Researcher: The target is human Baculoviral IAP repeat-containing protein 3: MGSSHHHHHHSSGLVPRGSHMLSCELYRMSTYSTFPAGVPVSERSLARAGFYYTGVNDKVKCFCCGLMLDNWKRGDSPTEKHKKLYPSCRFVQSLNSV

The starting minibinder is: MSVIEEFQRAFREVEEEFRRKGKPLLSGEEMEQARRVFEKLREKGARTLNQIGDIVYEAYERGKINRATFQFFLRVIPQAFENRAAAQ

Predicted starting complex, target first:
């Protein structure tokens, strides 16, 4: 019993399980309800790039490929970073089509 | 029920949840700002949750609501999604 401690619920708690809701940009944006102040990239730009909030610091994760990024700096483009680091992500590839 | 009425209902449900759990509720000023967002939703005729999200984000970006109010609205969105799923 209880040997699954690394499955703590404590990301935002707004991303329970089924990742199919995370394919919806609006739903991803909603995971930022506890996102820390002062991060120099917008919640909307993160959600548009495929990322949802992990609940830890400024760390976000792609719903499709699982890429995790943090330590966002002013001037960062989440979409461009995503494309550069994981060009084979199916979500990234969908952004390149029309 | 219109999507705005659904969202407003979800807003009240999140308020009740926060009250029950002892989480901070919106202040009187923040509630007034939120009320103005609902007026804007009706003025623009929002028909989808996506349109509501866009209007809420624009209000935040333009400084019409503060960060606490914006984040409260973000919490309301999954409640609205959950309510729709339960109704089907």
């Amino acid at each position: 019993m209880g040997s699954s401690h690394h499955h703590h619920h404590h990301s935002s708690g707004l991303v329970p399980r089924g990742s199919h809701m995370l394919s919806c940009e609006l739903y991803r944006m909603s995971t930022y309800s506890t996102f820390p102040a002062g991060v120099p990239v917008s919640e909307r730009s993160l959600a548009r790039a495929g990322f949802y909030y992990t609940g830890v610091n400024d760390k976000v994760k792609c719903f499709c490929c699982g890429l995790m990024l943090d330590n966002w700096k002013r001037g960062d483009s989440p979409t461009e970073k995503h494309k550069k680091l994981y060009p084979s992500c199916r979500f990234v590839q969908s952004l390149n089509s029309v | 029920m219109s999507v705005i009425e659904e969202f407003q209902r979800a807003f009240r449900e999140v308020e009740e949840e926060f009250r029950r759990k002892g989480k901070p509720l919106l202040s009187g000023e923040e509630m007034e700002q939120a009320r103005r967002v609902f007026e804007k939703l009706r003025e623009k005729g929002a028909r989808t949750l996506n349109q509501i999200g866009d209007i809420v984000y624009e209000a935040y970006e333009r400084g019409k609501i503060n960060r606490a109010t914006f984040q409260f609205f973000l919490r309301v969105i999954p409640q609205a999604f959950e309510n729709r799923a339960a109704a089907q």

Modeller: All structures and binding effects here are computed predictions, not measurements.

Researcher: What does Asp54Tyr do in the binder's third helix?

Modeller: The calculation strongly disfavors it, so the starting design remains the baseline. Asp54 grazes target Arg44, whereas tyrosine finds no lasting contact. Losing a negative charge beside that arginine may be the cost.

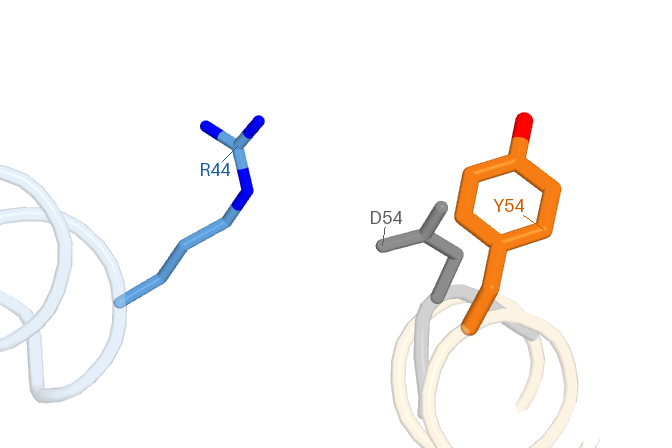
Asp54Tyr near Arg44, with the old side chain gray, the new one orange and target residues blue. Dashes in these pictures mark polar contacts in a single prediction; the text follows the consensus of the predictions, so the two can differ.

Researcher: What about Leu74Lys, Arg75Pro and Phe81Leu, all in helix 4?

Modeller: That candidate ranks far lower, with no reliable bound position. In the baseline, Leu74 rests against target Met29, Ser30, Tyr32 and Ser33, Arg75 brushes Ser33, and Phe81 covers Met21, Leu26 and Tyr27. Burying a charge, disrupting the helix with proline or shrinking a hydrophobic contact could each contribute.

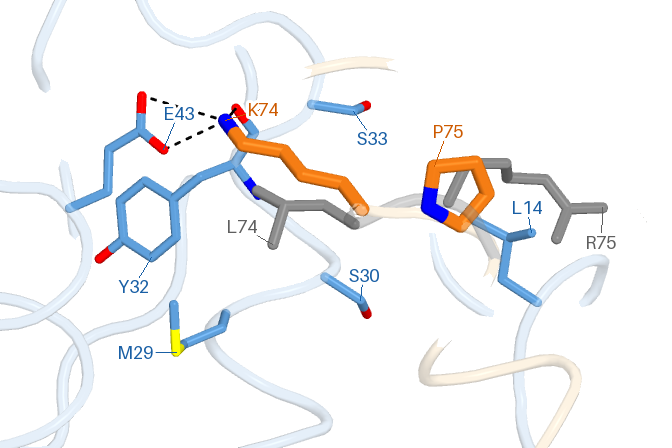
Leu74Lys and Arg75Pro with target Leu14, Met29, Ser30, Tyr32, Ser33 and Glu43.

Researcher: And Phe18Met in helix 1 with Gln51Glu in helix 3?

Modeller: The pair ranks higher and becomes the baseline. Neither position holds a contact with the target before or after, so contacts don't explain the gain.

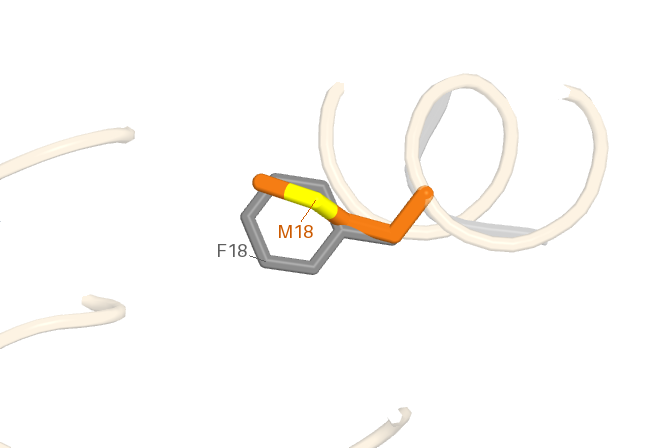
Phe18Met, with no target residue close enough to draw.

Researcher: How do Arg67Leu and Leu74Asn fare in helix 4?

Modeller: The candidate is much less likely to bind, by the model, which cannot place it confidently. Arg67 hydrogen-bonds to the backbone of target Phe35 and Pro36, lies against Ala37 and forms a salt bridge with Glu43. Leucine's side chain cannot make those polar bonds, while asparagine puts a polar group where Leu74 supplied hydrophobic packing.

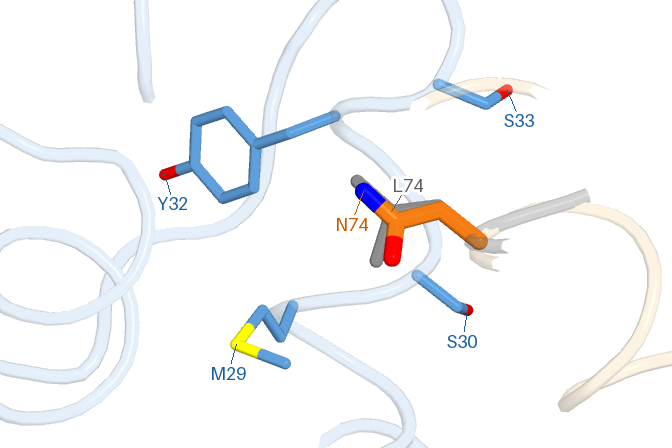
Leu74Asn laid onto the earlier design's pose, with target Met29, Ser30, Tyr32 and Ser33.

Researcher: What happens with Thr69Val, in the same helix?

Modeller: It ranks lower and is dropped. Swapping a hydroxyl for a methyl barely changes size, and neither residue engages the target, leaving the decline unexplained.

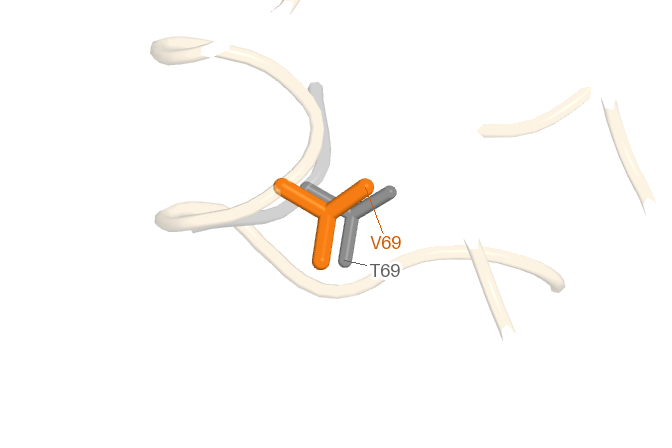
Thr69Val, with no target residue within drawing distance.

Researcher: Suppose we combine Leu49Ile in helix 3 with Leu74Phe.

Modeller: The modelled interface deteriorates sharply, and no dependable arrangement emerges. Leu49 only skims target Leu26, while Leu74 sits closely against the target helix around Met29. Both replacements are hydrophobic, so shape may be the problem, whether isoleucine's branching or phenylalanine's bulk.

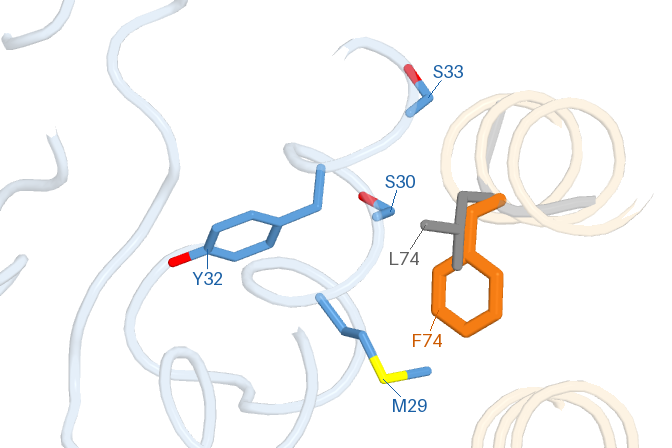
Leu74Phe overlaid on the earlier design's pose, with target Met29, Ser30, Tyr32 and Ser33.

Researcher: What of Met1Pro at the binder's tip, Met18Lys, and Lys44Arg in its second helix?

Modeller: The calculation disfavors them, so Met18 and the rest of the baseline stay. None of these positions steadily touches the target in either form, and contacts offer no reason for the result.

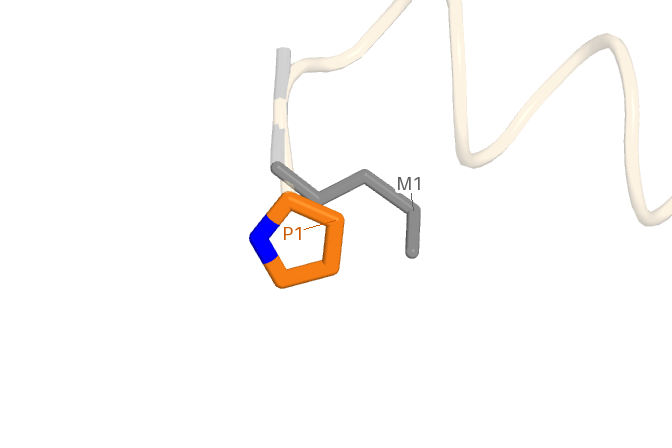
Met1Pro, with no target residue near enough to show.

Researcher: And Leu74Phe alongside Phe70Leu, a helical turn away?

Modeller: This ranks far lower, although it does dock. Phe74 keeps leucine's partners and also reaches target Glu43, which gains a hydrogen bond from binder Tyr57. Leu70 loses phenylalanine's faint contact with Glu43. The smaller neighbor may make room for the ring, but the added contacts bring no predicted benefit overall.

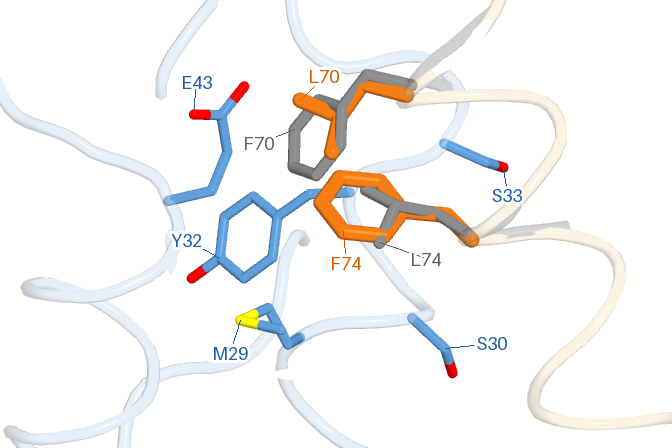
Leu74Phe and Phe70Leu with target Met29, Ser30, Tyr32, Ser33 and Glu43.

Researcher: What comes of Met31Glu in helix 2, with Pro78Arg and Phe81Met in helix 4?

Modeller: The modelled interface improves, and all three enter the baseline. Arg78 retains proline's packing against target Tyr27 and Ser30, reaches Leu14 and hydrogen-bonds to Tyr27. Binder Glu82 also gains a hydrogen bond to Tyr27. Met81 keeps target Leu26 and Tyr27 but gives up Met21, while binder position 31 stays off the interface. Removing proline may steady the helix, though no single substitution can take the credit.

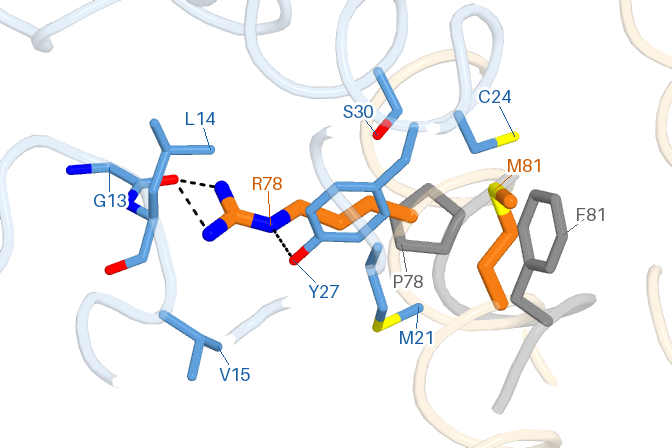
Phe81Met and Pro78Arg with target Leu14, Met21, Cys24, Tyr27 and Ser30.

Researcher: How about Tyr57Glu in helix 3, plus Arg67Leu and Leu74Phe?

Modeller: By the model, binding becomes much less likely, and the binder's placement is uncertain. Tyr57's ring lies against target Met29 and Arg44. Glutamate might complement that arginine, but it sacrifices the aromatic surface. The candidate also removes Arg67's polar bonds and may crowd position 74.

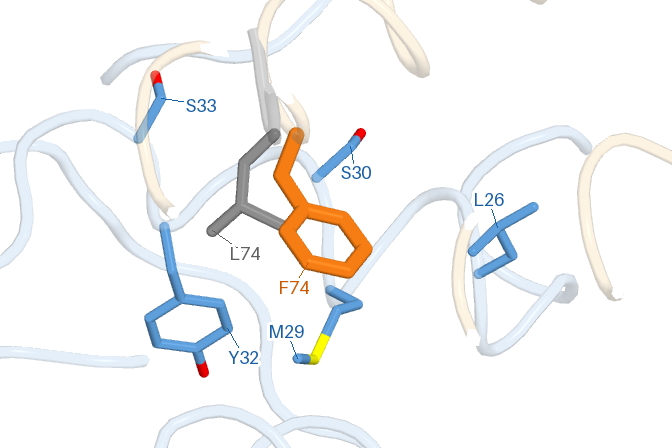
Leu74Phe placed on the earlier design's pose, with target Leu26, Met29, Ser30, Tyr32 and Ser33.

Researcher: What if we make Arg67Met and Gln71Met?

Modeller: They are heavily disfavored by the calculation, with no convincing complex. Gln71, in helix 4, hydrogen-bonds to the backbone of target Tyr32 and Phe35 and rests on Ser33, next to the stretch Arg67 holds. Methionine has comparable reach but cannot replace those hydrogen bonds or the salt bridge, which probably leaves this loop unanchored.

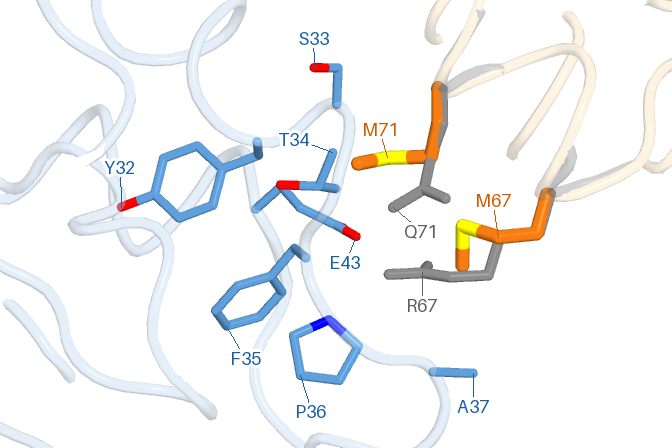
Gln71Met and Arg67Met laid onto the earlier design's pose, with target Tyr32 through Ala37 and Glu43.

Researcher: Does Asn50Val in helix 3 change anything?

Modeller: The ranking is about level, so the baseline keeps Asn50. Both side chains merely graze target Leu26, perhaps too lightly for valine's hydrophobicity to matter.

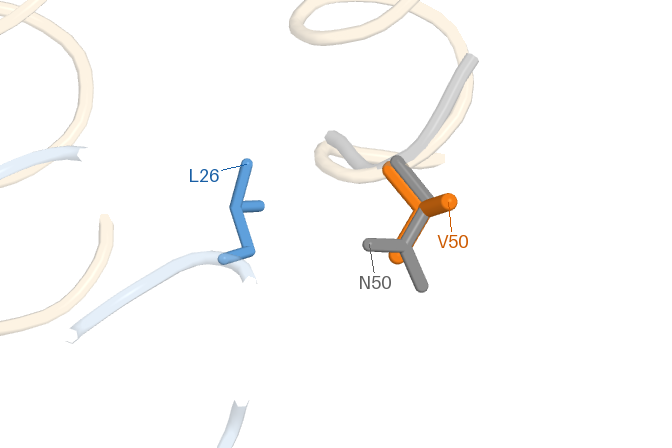
Asn50Val beside target Leu26.

Researcher: And Arg78Lys?

Modeller: The calculation favors it, and Lys78 joins the baseline. Lysine keeps the positive charge and the packing on target Tyr27 and Ser30, but loses the Leu14 contact and the hydrogen bond to Tyr27. Those appear dispensable, although the contacts don't show why lysine does better.

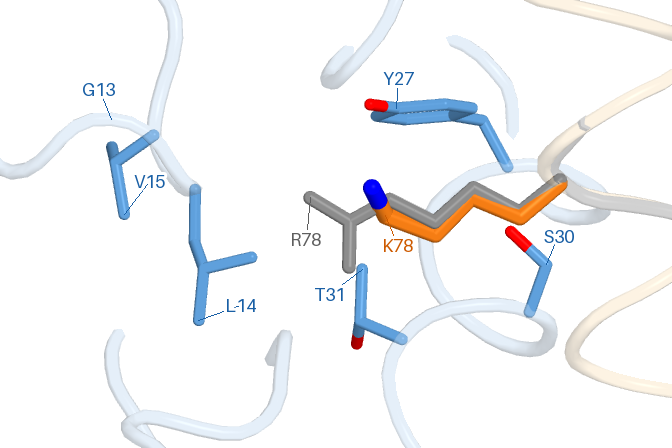
Arg78Lys with target Gly13, Leu14, Val15, Tyr27, Ser30 and Thr31.

Researcher: Where do Leu74Glu, Arg75Tyr and Met81Ile land?

Modeller: They rank far below the baseline, without a trustworthy binding position. Glutamate brings a charge where Leu74 meets target Met29, Tyr32 and Ser33, and tyrosine replaces Arg75's light touch on Ser33. Isoleucine may lack the reach that lets Met81 lie across target Cys24, Leu26 and Tyr27. Their effects cannot be separated.

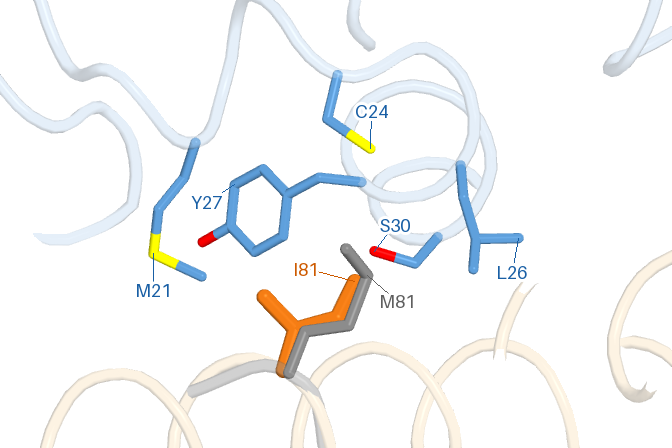
Met81Ile overlaid on the earlier design's pose, with target Met21, Cys24, Leu26, Tyr27 and Ser30.

Researcher: What about Leu49Ile, Gln71Ile and Met81Glu?

Modeller: The modelled interface deteriorates badly, and the docking is again unreliable. Leu49 has only its marginal contact with target Leu26 to lose. Ile71, however, cannot make glutamine's hydrogen bonds to the target backbone, and Glu81 would face a largely hydrophobic patch. Either could be costly.

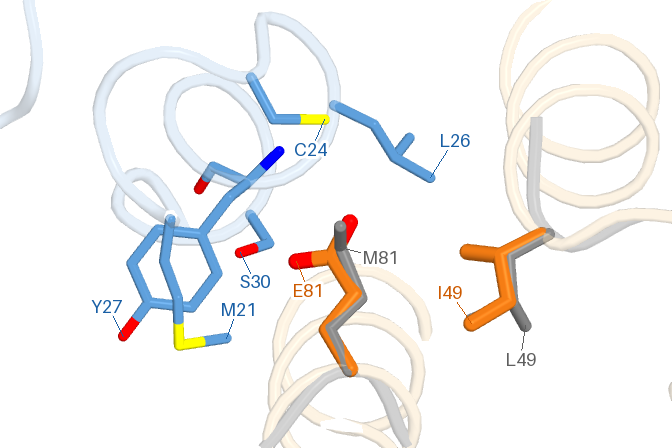
Met81Glu and Leu49Ile placed on the earlier design's pose, with target Met21, Cys24, Leu26, Tyr27 and Ser30.

Researcher: And Gln71Glu alone?

Modeller: It is far less likely to bind, by the model, which finds no settled placement. Gln71 bonds to the backbone of target Tyr32, Ser33 and Phe35. Glutamate has nearly the same shape, but is negative and normally cannot donate a hydrogen bond. Like methionine and isoleucine, it lacks the amide, which suggests that this group is what the site needs.

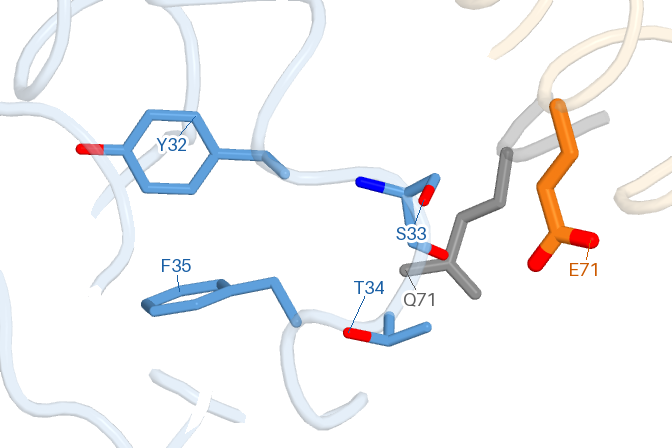
Gln71Glu with target Tyr32, Ser33, Thr34 and Phe35.

Researcher: Which design comes out best overall?

Modeller: The Arg78Lys candidate ranks far above the start and has a confidently predicted interface. Relative to the start, it carries Phe18Met, Met31Glu, Gln51Glu, Pro78Lys and Phe81Met: MSVIEEFQRAFREVEEEMRRKGKPLLSGEEEEQARRVFEKLREKGARTLNEIGDIVYEAYERGKINRATFQFFLRVIKQAMENRAAAQ

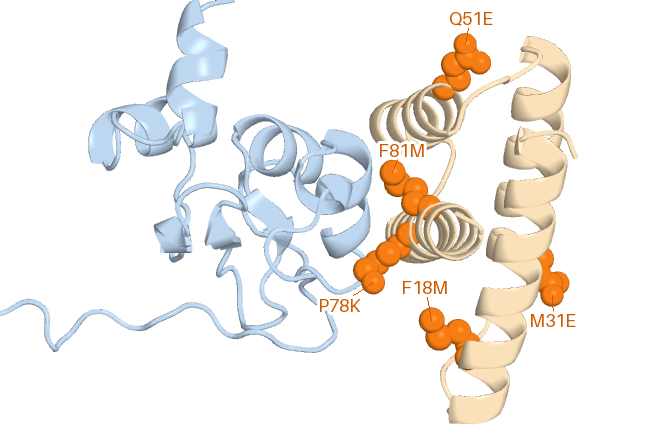
The final complex, with the target pale blue, the binder pale orange and side chains that differ from the start as orange spheres.

Researcher: What does this target want from a binder?

Modeller: The predictions favor a fourth helix that is polar at one end and offers hydrophobic packing further along. Binder Arg67 and Gln71 hydrogen-bond to the target backbone between Tyr32 and Pro36, with Arg67 also pairing with Glu43. Leu74, Ile77 and Met81 cover the target surface from Cys24 to Ser33. Lysine is preferred to arginine at binder position 78, against target Tyr27 and Ser30, while binder Glu82 hydrogen-bonds to Tyr27 and Ala85 meets target Met21. From helix 3, Asp54 forms a salt bridge with target Arg44, and Tyr57 lies against that same arginine.

The calculation argues against tyrosine at binder position 54 and against losing the amide at 71. Every candidate replacing Arg67 or Leu74 also ranks far lower, though always with other substitutions present. The predictions therefore favor keeping a positive hydrogen-bond donor at 67, and avoiding charged, polar or bulkier residues at 74.